Antibody Fv mutants against a bacterial growth inhibitor

An arginine stood out on the target, a bacterial growth inhibitor. It projected from a strand, and both chains of the starting antibody met it with acidic, polar or aromatic groups. All structures and binding effects here were predicted by computation, and none was measured.

Target: MTSYKQRDIVLVDFGFSEETGSKKRPALIISSEDYHQSRHDVIVMAITSNVKRTFVGDTRIDEWKTAGLLYPSLVAGIIRTIKHTMVIRKLGVLAQHDFQKVSNSIKKVINL

Starting design: VH: QVQLQESGPGLVKPSETLSLTCTVSGFSISNYLWHWVRQAPGKGLEWLGVIDGSRSIEYNTPFTSRLTISVDTSKNQFSLKLSSVTAADTAVYYCAREEQSAFDHWGQGTLVTVSS VL: EIVLTQSPDFQSVTPKEKVTITCRASQSVDIYFHWYQQKPDQSPKLLIKHATTLESGIPSRFSGSGSGTDFTLTINSLEAEDAATYYCQQSDSYPFTFGQGTKLEIK

Structure prediction before any mutation:
Amino acid sequence: MTSYKQRDIVLVDFGFSEETGSKKRPALIISSEDYHQSRHDVIVMAITSNVKRTFVGDTRIDEWKTAGLLYPSLVAGIIRTIKHTMVIRKLGVLAQHDFQKVSNSIKKVINL
Amino acid sequence: QVQLQESGPGLVKPSETLSLTCTVSGFSISNYLWHWVRQAPGKGLEWLGVIDGSRSIEYNTPFTSRLTISVDTSKNQFSLKLSSVTAADTAVYYCAREEQSAFDHWGQGTLVTVSS
Amino acid sequence: EIVLTQSPDFQSVTPKEKVTITCRASQSVDIYFHWYQQKPDQSPKLLIKHATTLESGIPSRFSGSGSGTDFTLTINSLEAEDAATYYCQQSDSYPFTFGQGTKLEIK
Repeated sequence: MTSYKQRDIVLVDFGFSEETGSKKRPALIISSEDYHQSRHDVIVMAITSNVKRTFVGDTRIDEWKTAGLLYPSLVAGIIRTIKHTMVIRKLGVLAQHDFQKVSNSIKKVINL
Repeated sequence: QVQLQESGPGLVKPSETLSLTCTVSGFSISNYLWHWVRQAPGKGLEWLGVIDGSRSIEYNTPFTSRLTISVDTSKNQFSLKLSSVTAADTAVYYCAREEQSAFDHWGQGTLVTVSS
Repeated sequence: EIVLTQSPDFQSVTPKEKVTITCRASQSVDIYFHWYQQKPDQSPKLLIKHATTLESGIPSRFSGSGSGTDFTLTINSLEAEDAATYYCQQSDSYPFTFGQGTKLEIK
């Protein structure tokens, strides 16, 4: 069983949509190991290649290739809890400086 | 320039443990995903497993009881141990880097022969 | 486990001819699909990543097409140096799997 850690870039199966069919999307793990050890869930932020959007909480990824992403991408300011069984596999790891930017964006969204 | 090089004994006796190390140069092993793949003589490629710098691991199903992959970030190396080997484990063993879901760099490969 | 089936297993080809190798996946792998070339006594070499993207340094006579379950590698004008075994590979899900290989020989 693969264990997932904070900063992991993973492929997630969000299930079927009539409009798009079966939908696999990259996401960023933001939850801690303690959270994963005590629950059957992970907390993620969606990743999109629609890099022209500019909503509060969005974070453009500088090192998207080394993170395992296929296209220039951003981390959306949308936080979701999903079951760990929805995670298909690990694509890579977000670089520390990109994760620091995501952390700052989360603080703005939640006012921490 | 990223380079991968396998090292280890080329001859292993049956029932013993096959042990290999992949040395990565030109790049930090803490990034990307690192794989072991093998190829029996005259046969195709067989994926064995993957590890990253945070020690997240996945093994191919037939090997879960015999295979251990590990990483040493201070030496920029990752390793393979395969226990209880038989002649069926004779193969060329490759290490490889995964970037953007593809194996873009491979080691040169090392032949390991299992024989008395 | 996703099974990849290549066709043909073997092909003897005249230089300058167009060569097509197909690979069929037992379930959708989206674009997490790649082609490798392996010459005798050498490591595999990435040719095409993400079904259609030519890897840097690979000659433009190589191209890939397809998505989902049906994929094709094309060599538009075969050269003598292209004699090799070609493997398809999926990285959609674990375990990662390869096709059985297609060996090309030059007539």

H: and L: mark the binder's heavy and light chains, and unprefixed residues belong to the target. Numbering is sequential along each chain.

Mutant 1. H:Glu98→Asp in CDR-H3 came with L:Phe96→Met in CDR-L3. The glutamate had formed a salt bridge with Arg89, and the phenylalanine had lain against the same arginine. Given both mutations, predicted binding fell far short of the starting design. No reliable bound pose emerged. A shorter acid and a missing ring could each have loosened the hold on Arg89, but their effects were not separable.

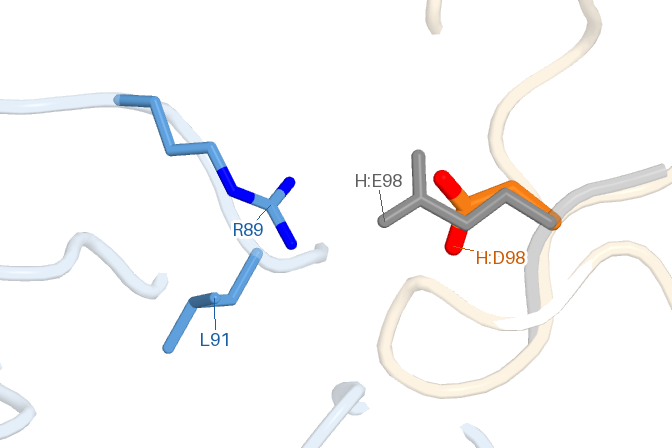
H:Glu98→Asp overlaid on the earlier pose, with the old side chain gray, the new one orange, and target Arg89 and Leu91 blue. Dashes in these pictures mark polar contacts in a single prediction; some don't hold up in repeat predictions, and the text doesn't count them.

Mutant 2. H:Ile57→Thr in CDR-H2 was paired with L:Tyr94→Glu in CDR-L3. The isoleucine backbone had hydrogen-bonded to Thr2, and the tyrosine had rested on Arg89. The computed outcome for target engagement was a large loss, with no dependable placement of the antibody. Lost aromatic packing was a plausible cause, though neither mutation was isolated.

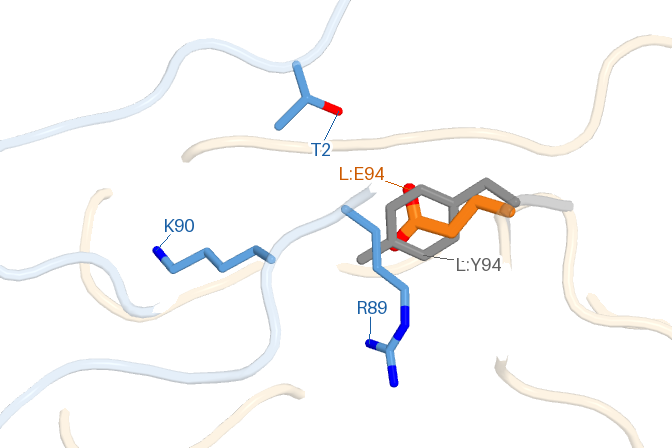
L:Tyr94→Glu overlaid on the earlier pose, with Thr2, Arg89 and Lys90.

Mutant 3. H:Leu33→Ile altered a CDR-H1 residue that had packed against Lys90 and Leu91. Prediction: a much looser binder than the starting design. No convincing complex formed in the model. Isoleucine matches leucine in size but branches nearer the backbone, so this spot probably depended on shape as well as hydrophobicity.

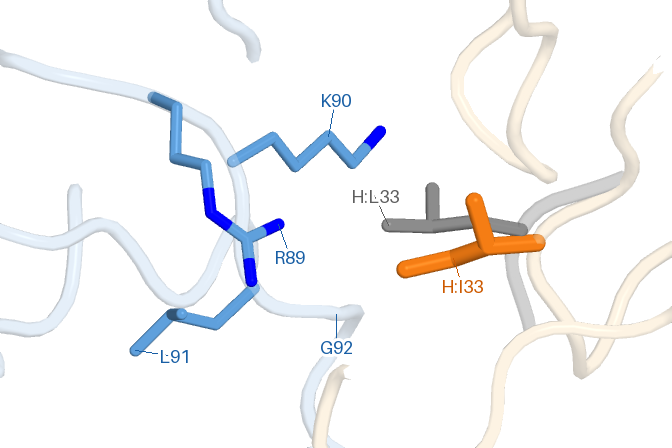
H:Leu33→Ile overlaid on the earlier pose, beside Arg89, Lys90, Leu91 and Gly92.

Mutant 4. L:Phe96→Asp put an acid in place of a ring that had contacted Arg89. With this mutation, the antibody was expected to bind far less well than the starting design. Its pose was uncertain. An aromatic face can support arginine's flat, charged end, and a short carboxylate apparently could not substitute despite its complementary charge.

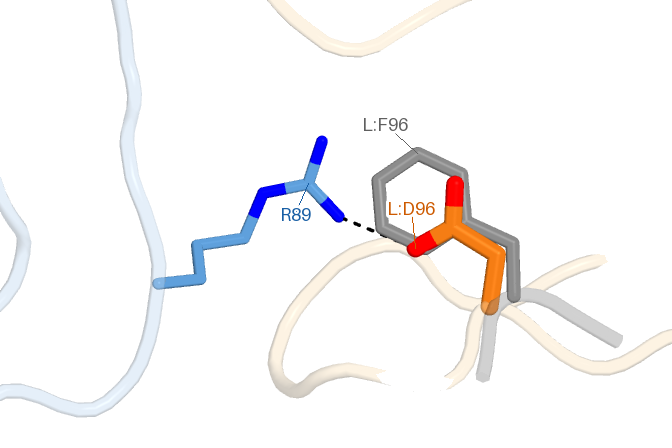
L:Phe96→Asp with Arg89.

Mutant 5. H:Ser56→Ala removed a hydroxyl from a CDR-H2 residue that had only grazed Thr2, Ser3, Lys5 and Lys90. The predicted effect on engagement was an improvement, and the mutation was carried forward. Alanine made no lasting target contact, but H:Ser54 gained a hydrogen bond to Lys5. H:Arg55 gained one to the Ser3 backbone, while also nearing the like charge of Lys5. The benefit seemed indirect, perhaps from a resettled loop.

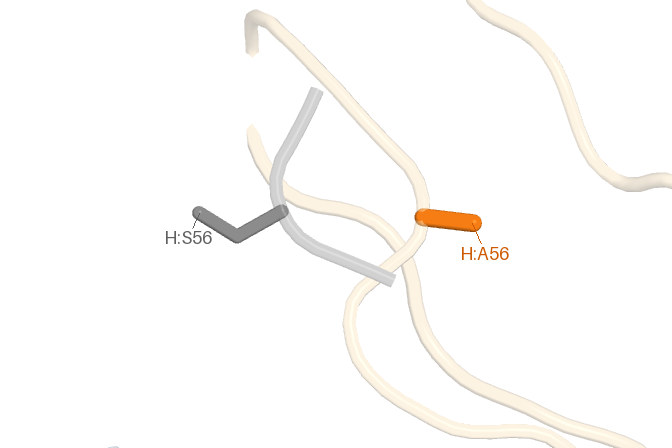
H:Ser56→Ala with the old binder overlaid on the new pose and no target residue near enough to draw.

Mutant 6. L:Tyr94→Asp replaced the tyrosine lying against Arg89. Prediction: far looser binding than the best design so far. The model found no trustworthy pose. Both acids tried here had now accompanied large losses, this time with no second mutation, which suggested that Arg89 needed the ring's packing more than another negative charge.

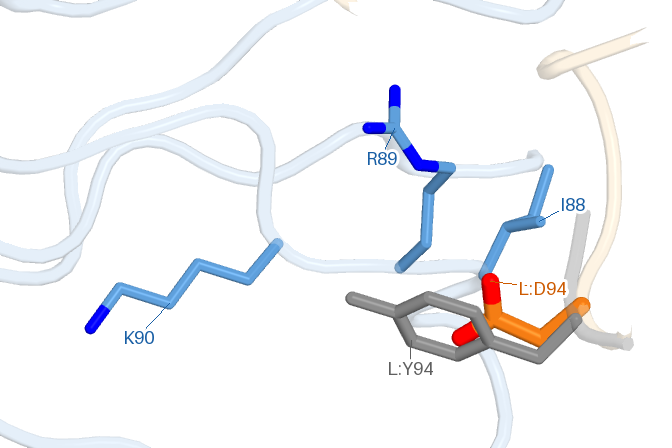
L:Tyr94→Asp overlaid on the earlier pose, with Ile88, Arg89 and Lys90.

Mutant 7. L:Asp92→Leu exchanged a CDR-L3 acid, salt-bridged to Lys24, for a hydrophobic residue. Given this change, the mutant was expected to surpass the best design so far in binding, and it was kept. Leucine packed against Lys24, and its backbone hydrogen-bonded to Arg89. Salt bridges carry a cost in displaced water, so nonpolar contact plus the backbone bond may have been worth more.

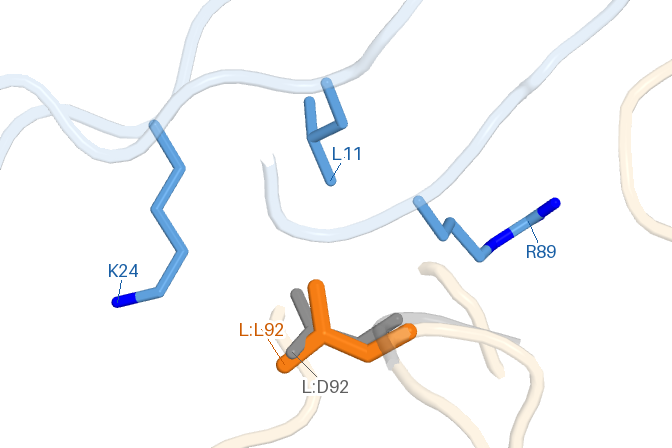
L:Asp92→Leu with Leu11, Lys24 and Arg89.

Mutant 8. H:Asn31→Asp added a charge at a CDR-H1 position that had just brushed Thr66. The modelled outcome for engagement was essentially no change, and asparagine stayed. Aspartate touched Thr66 just as lightly, while H:Glu58 lost its hydrogen bond to Thr2. The position was probably too peripheral for this swap to matter.

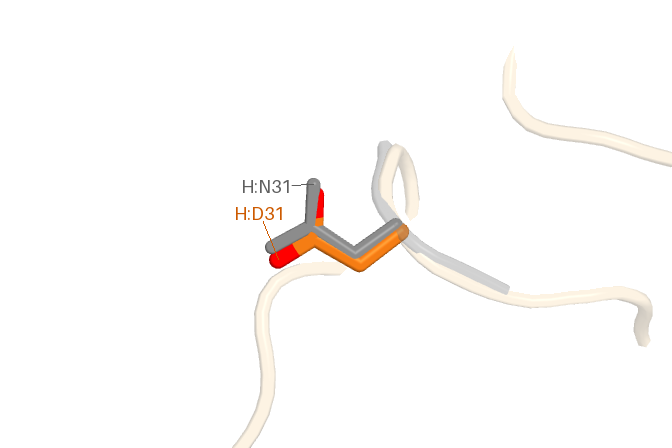
H:Asn31→Asp, with no target residue near enough to draw.

Mutant 9. L:Ile31→Phe in CDR-L1 came with L:Leu92→Asp. The isoleucine had contacted Leu70, while the leucine had met Lys24 and bonded through its backbone to Arg89. Prediction: a much looser binder than the best design so far. No reliable complex emerged. Mutant 5 had held a pose with L:Asp92 and differed only at L:31, so the bulky phenylalanine was the likelier disruptor, possibly by crowding Leu70.

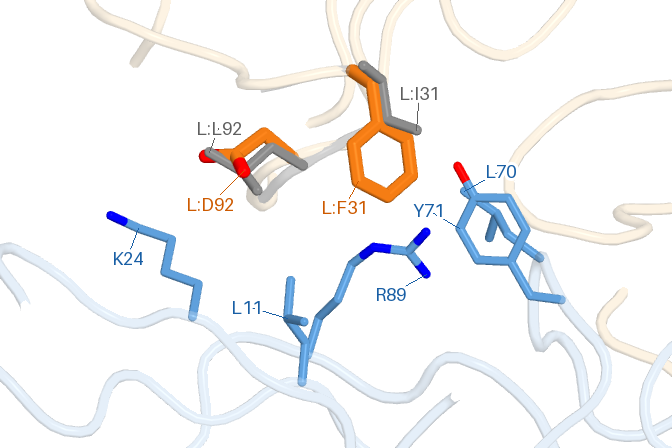
L:Leu92→Asp and L:Ile31→Phe overlaid on the earlier pose, with Lys24, Leu70, Tyr71 and Arg89.

Mutant 10. H:Ser54→Asp in CDR-H2 and H:Ser101→Arg in CDR-H3 replaced serines that had hydrogen-bonded to Lys5 and Arg89, respectively. With the pair, binding was expected to fall short of the best design so far. Aspartate formed a salt bridge with Lys5, and arginine bonded to the Gly68 backbone while lying against Leu70 and Leu91. L:Tyr94 gained a bond to the Lys90 backbone. However, Arg89 lost its hydrogen bonds with H:101 and L:Leu92, which may have outweighed those gains.

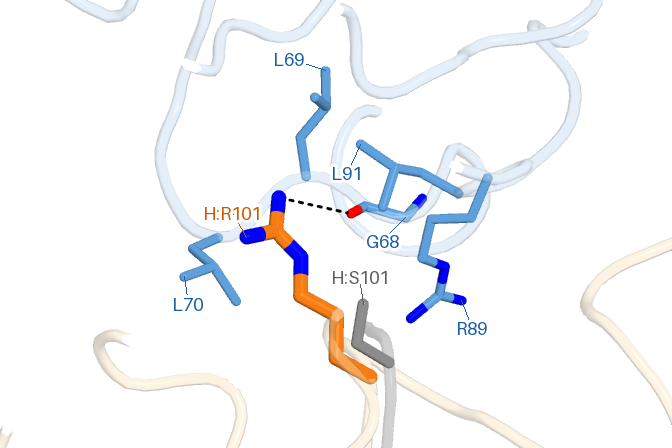
H:Ser101→Arg with Gly68, Leu70, Arg89 and Leu91.

Mutant 11. H:Asp52→Trp replaced a CDR-H2 acid that had salt-bridged to Lys90 while sitting near the like-charged Asp8. The predicted outcome for engagement was a loss. Tryptophan lay against Lys90 and Val93, but the salt bridge was gone, and H:Leu33 and H:Ile57 lost their packing with Lys90. Relief from Asp8 apparently did not repay those costs.

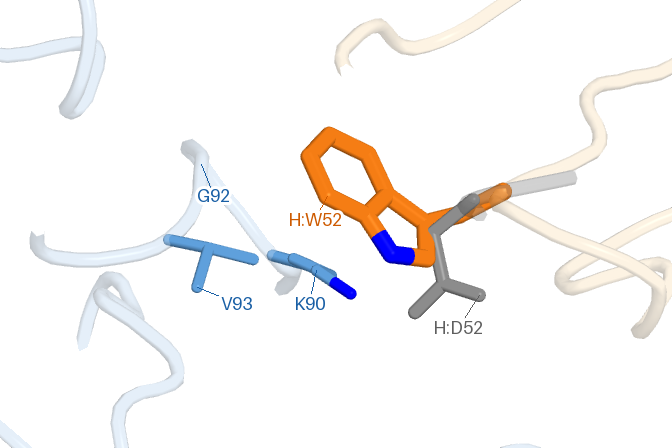
H:Asp52→Trp with Lys90, Gly92 and Val93.

Mutant 12. L:Ser91→Gly removed the side chain of a CDR-L3 residue whose backbone had hydrogen-bonded to Arg89. Prediction: looser binding than the best design so far. That bond survived, but those from H:Ser101 to Arg89 and from H:Glu58 to Thr2 did not. Glycine's flexibility may have unsettled the loops around the arginine.

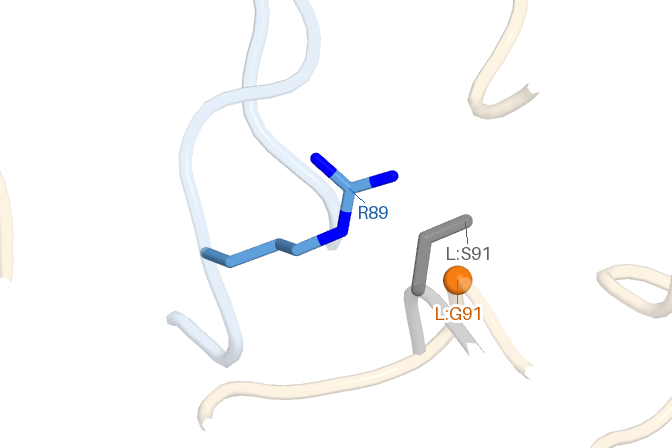
L:Ser91→Gly with Arg89.

Mutant 13. H:Ile57→Thr was combined with H:Glu99→Gln in CDR-H3. The isoleucine had touched Lys90 and bonded through its backbone to Thr2, whereas the glutamate had no persistent contact. Given both mutations, binding was expected to exceed the best design so far, and both were carried forward. Threonine gave up the Lys90 contact but added a backbone-to-backbone hydrogen bond with Thr2, and glutamine grazed Lys65. H:Val50 and H:Ala56 now met Met1 and H:Ser54 packed against Lys5, although H:Glu58 lost its Thr2 bond. A closer fit to the target's N-terminus was a plausible reason, but neither mutation could be credited alone. Threonine's acceptance here also pointed to L:Tyr94→Glu as the trouble in mutant 2.

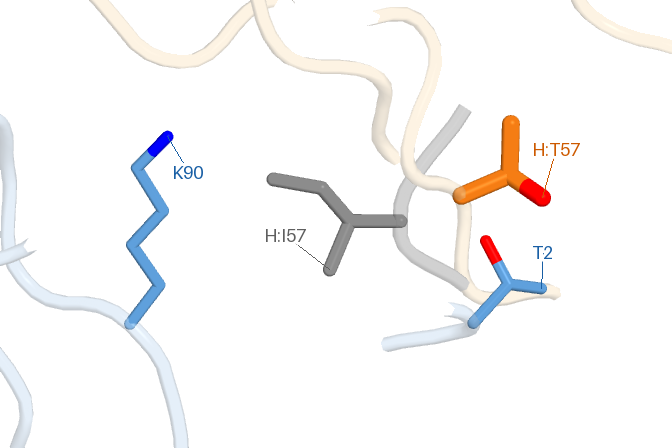
H:Ile57→Thr with Thr2 and Lys90.

Mutant 14. H:Gln100→Ala shortened a CDR-H3 residue that had contacted Lys65 and Gly68 and hydrogen-bonded to the Leu69 backbone. Computed engagement was about unchanged, and glutamine was retained. Alanine touched Leu70, while H:Gln99 took over the Lys65 contact and the Leu69 bond, which probably cushioned the change. Elsewhere, H:Arg97 neared the like-charged Lys65, and some CDR-H2 contacts lapsed.

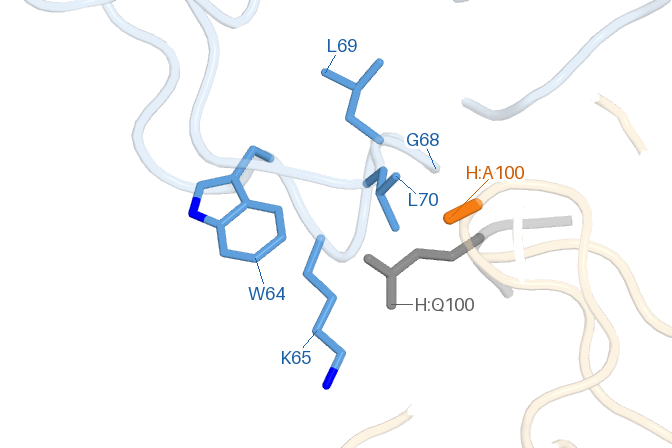
H:Gln100→Ala with Lys65, Gly68, Leu69 and Leu70.

Mutant 15. H:Asp52→Met put a flexible, neutral side chain where the acid had paired with Lys90 and touched Met1. Prediction: a looser binder than the best design so far. Methionine still touched Lys90, without a salt bridge. H:Val50 and H:Ala56 left Met1, and H:Thr57 lost its backbone pairing with Thr2, though H:Glu58 regained its bond there. As with tryptophan, hydrophobic contact seemed a poor replacement for this charge pair.

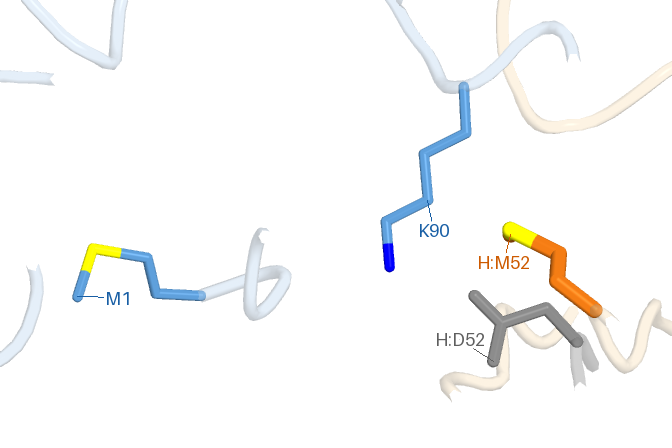
H:Asp52→Met with Met1 and Lys90.

Mutant 16. L:Phe96→Trp enlarged the ring beside Arg89. With this mutation, binding was expected roughly to equal the best design so far, so phenylalanine stayed. Tryptophan kept the Arg89 contact, while H:Leu33 lost its packing with Leu91. Set beside the aspartate and methionine mutants, this suggested that an aromatic face mattered more than its exact size.

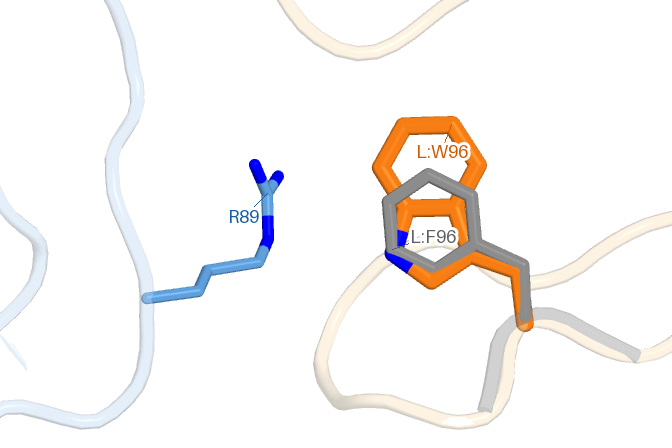
L:Phe96→Trp with Arg89.

Mutant 17. H:Ser54→Ile placed a branched hydrophobic residue where serine had rested against Lys5. The modelled effect on engagement was a loss. Isoleucine also met Lys5, but H:Thr57 lost a backbone hydrogen bond to Thr2. The extra bulk may have shifted CDR-H2, although the contacts offered only a partial explanation.

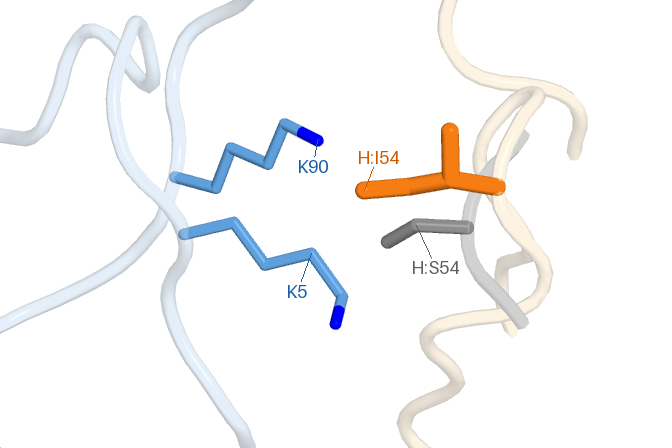
H:Ser54→Ile with Lys5 and Lys90.

Mutant 18. H:Leu33→Arg came with H:Ser101→Arg. The leucine had covered Lys90 and Leu91, and the serine had hydrogen-bonded to Arg89. Prediction: far looser binding than the best design so far. The antibody could not be placed with confidence. Long, positive side chains facing Arg89 and Lys90 probably brought both repulsion and crowding, but neither mutation was tested alone.

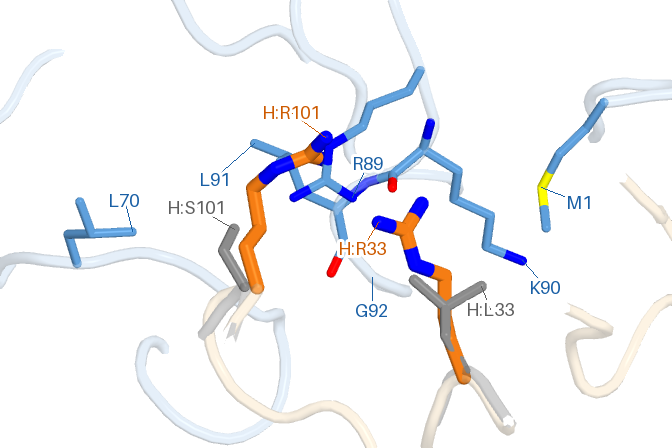
H:Leu33→Arg and H:Ser101→Arg overlaid on the earlier pose, with Leu70, Arg89, Lys90 and Leu91.

Mutant 13 was the best design overall, carrying H:Ser56→Ala, L:Asp92→Leu, H:Ile57→Thr and H:Glu99→Gln. Its predicted binding ranked far above that of the start, and its interface was modelled with confidence.

Final design: VH: QVQLQESGPGLVKPSETLSLTCTVSGFSISNYLWHWVRQAPGKGLEWLGVIDGSRATEYNTPFTSRLTISVDTSKNQFSLKLSSVTAADTAVYYCAREQQSAFDHWGQGTLVTVSS VL: EIVLTQSPDFQSVTPKEKVTITCRASQSVDIYFHWYQQKPDQSPKLLIKHATTLESGIPSRFSGSGSGTDFTLTINSLEAEDAATYYCQQSLSYPFTFGQGTKLEIK

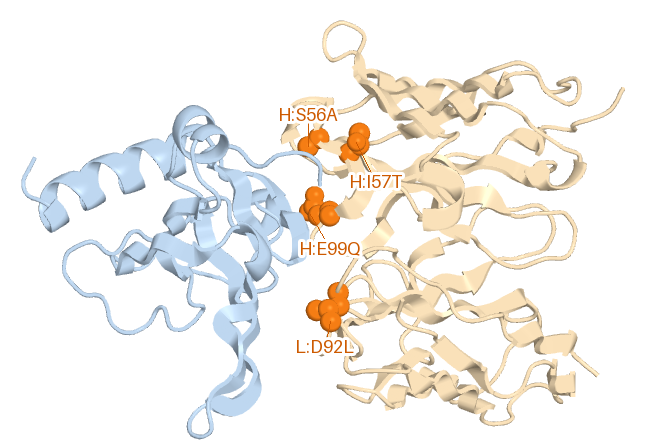
The whole final complex, with the target pale blue, the binder pale orange and side chains that differ from the start as orange spheres.

The predictions favored a binder that enclosed Arg89, with aromatic rings at L:94 and L:96, glutamate at H:98, serine at H:101, and backbone hydrogen bonds from L:Ser91 and L:Leu92. Along the same strand, they favored leucine at H:33 against Lys90 and Leu91, and aspartate at H:52 paired with Lys90. Beside Lys24, by contrast, leucine was preferred to an acid.

At the target's N-terminus, the favored CDR-H2 had small residues at H:54 and H:56 and backbone pairing from H:Thr57, whose benefit was seen only together with H:Gln99. L:Ile31, L:Tyr32 and L:His50 covered Leu70, while H:31 and H:100 tolerated the swaps tried. The predictions disfavored acids in place of the rings around Arg89, glycine at L:91, hydrophobic residues at H:52, and even isoleucine at H:33. Added bulk at L:31 and arginines facing the basic strand also looked best avoided, although that evidence came from paired mutations.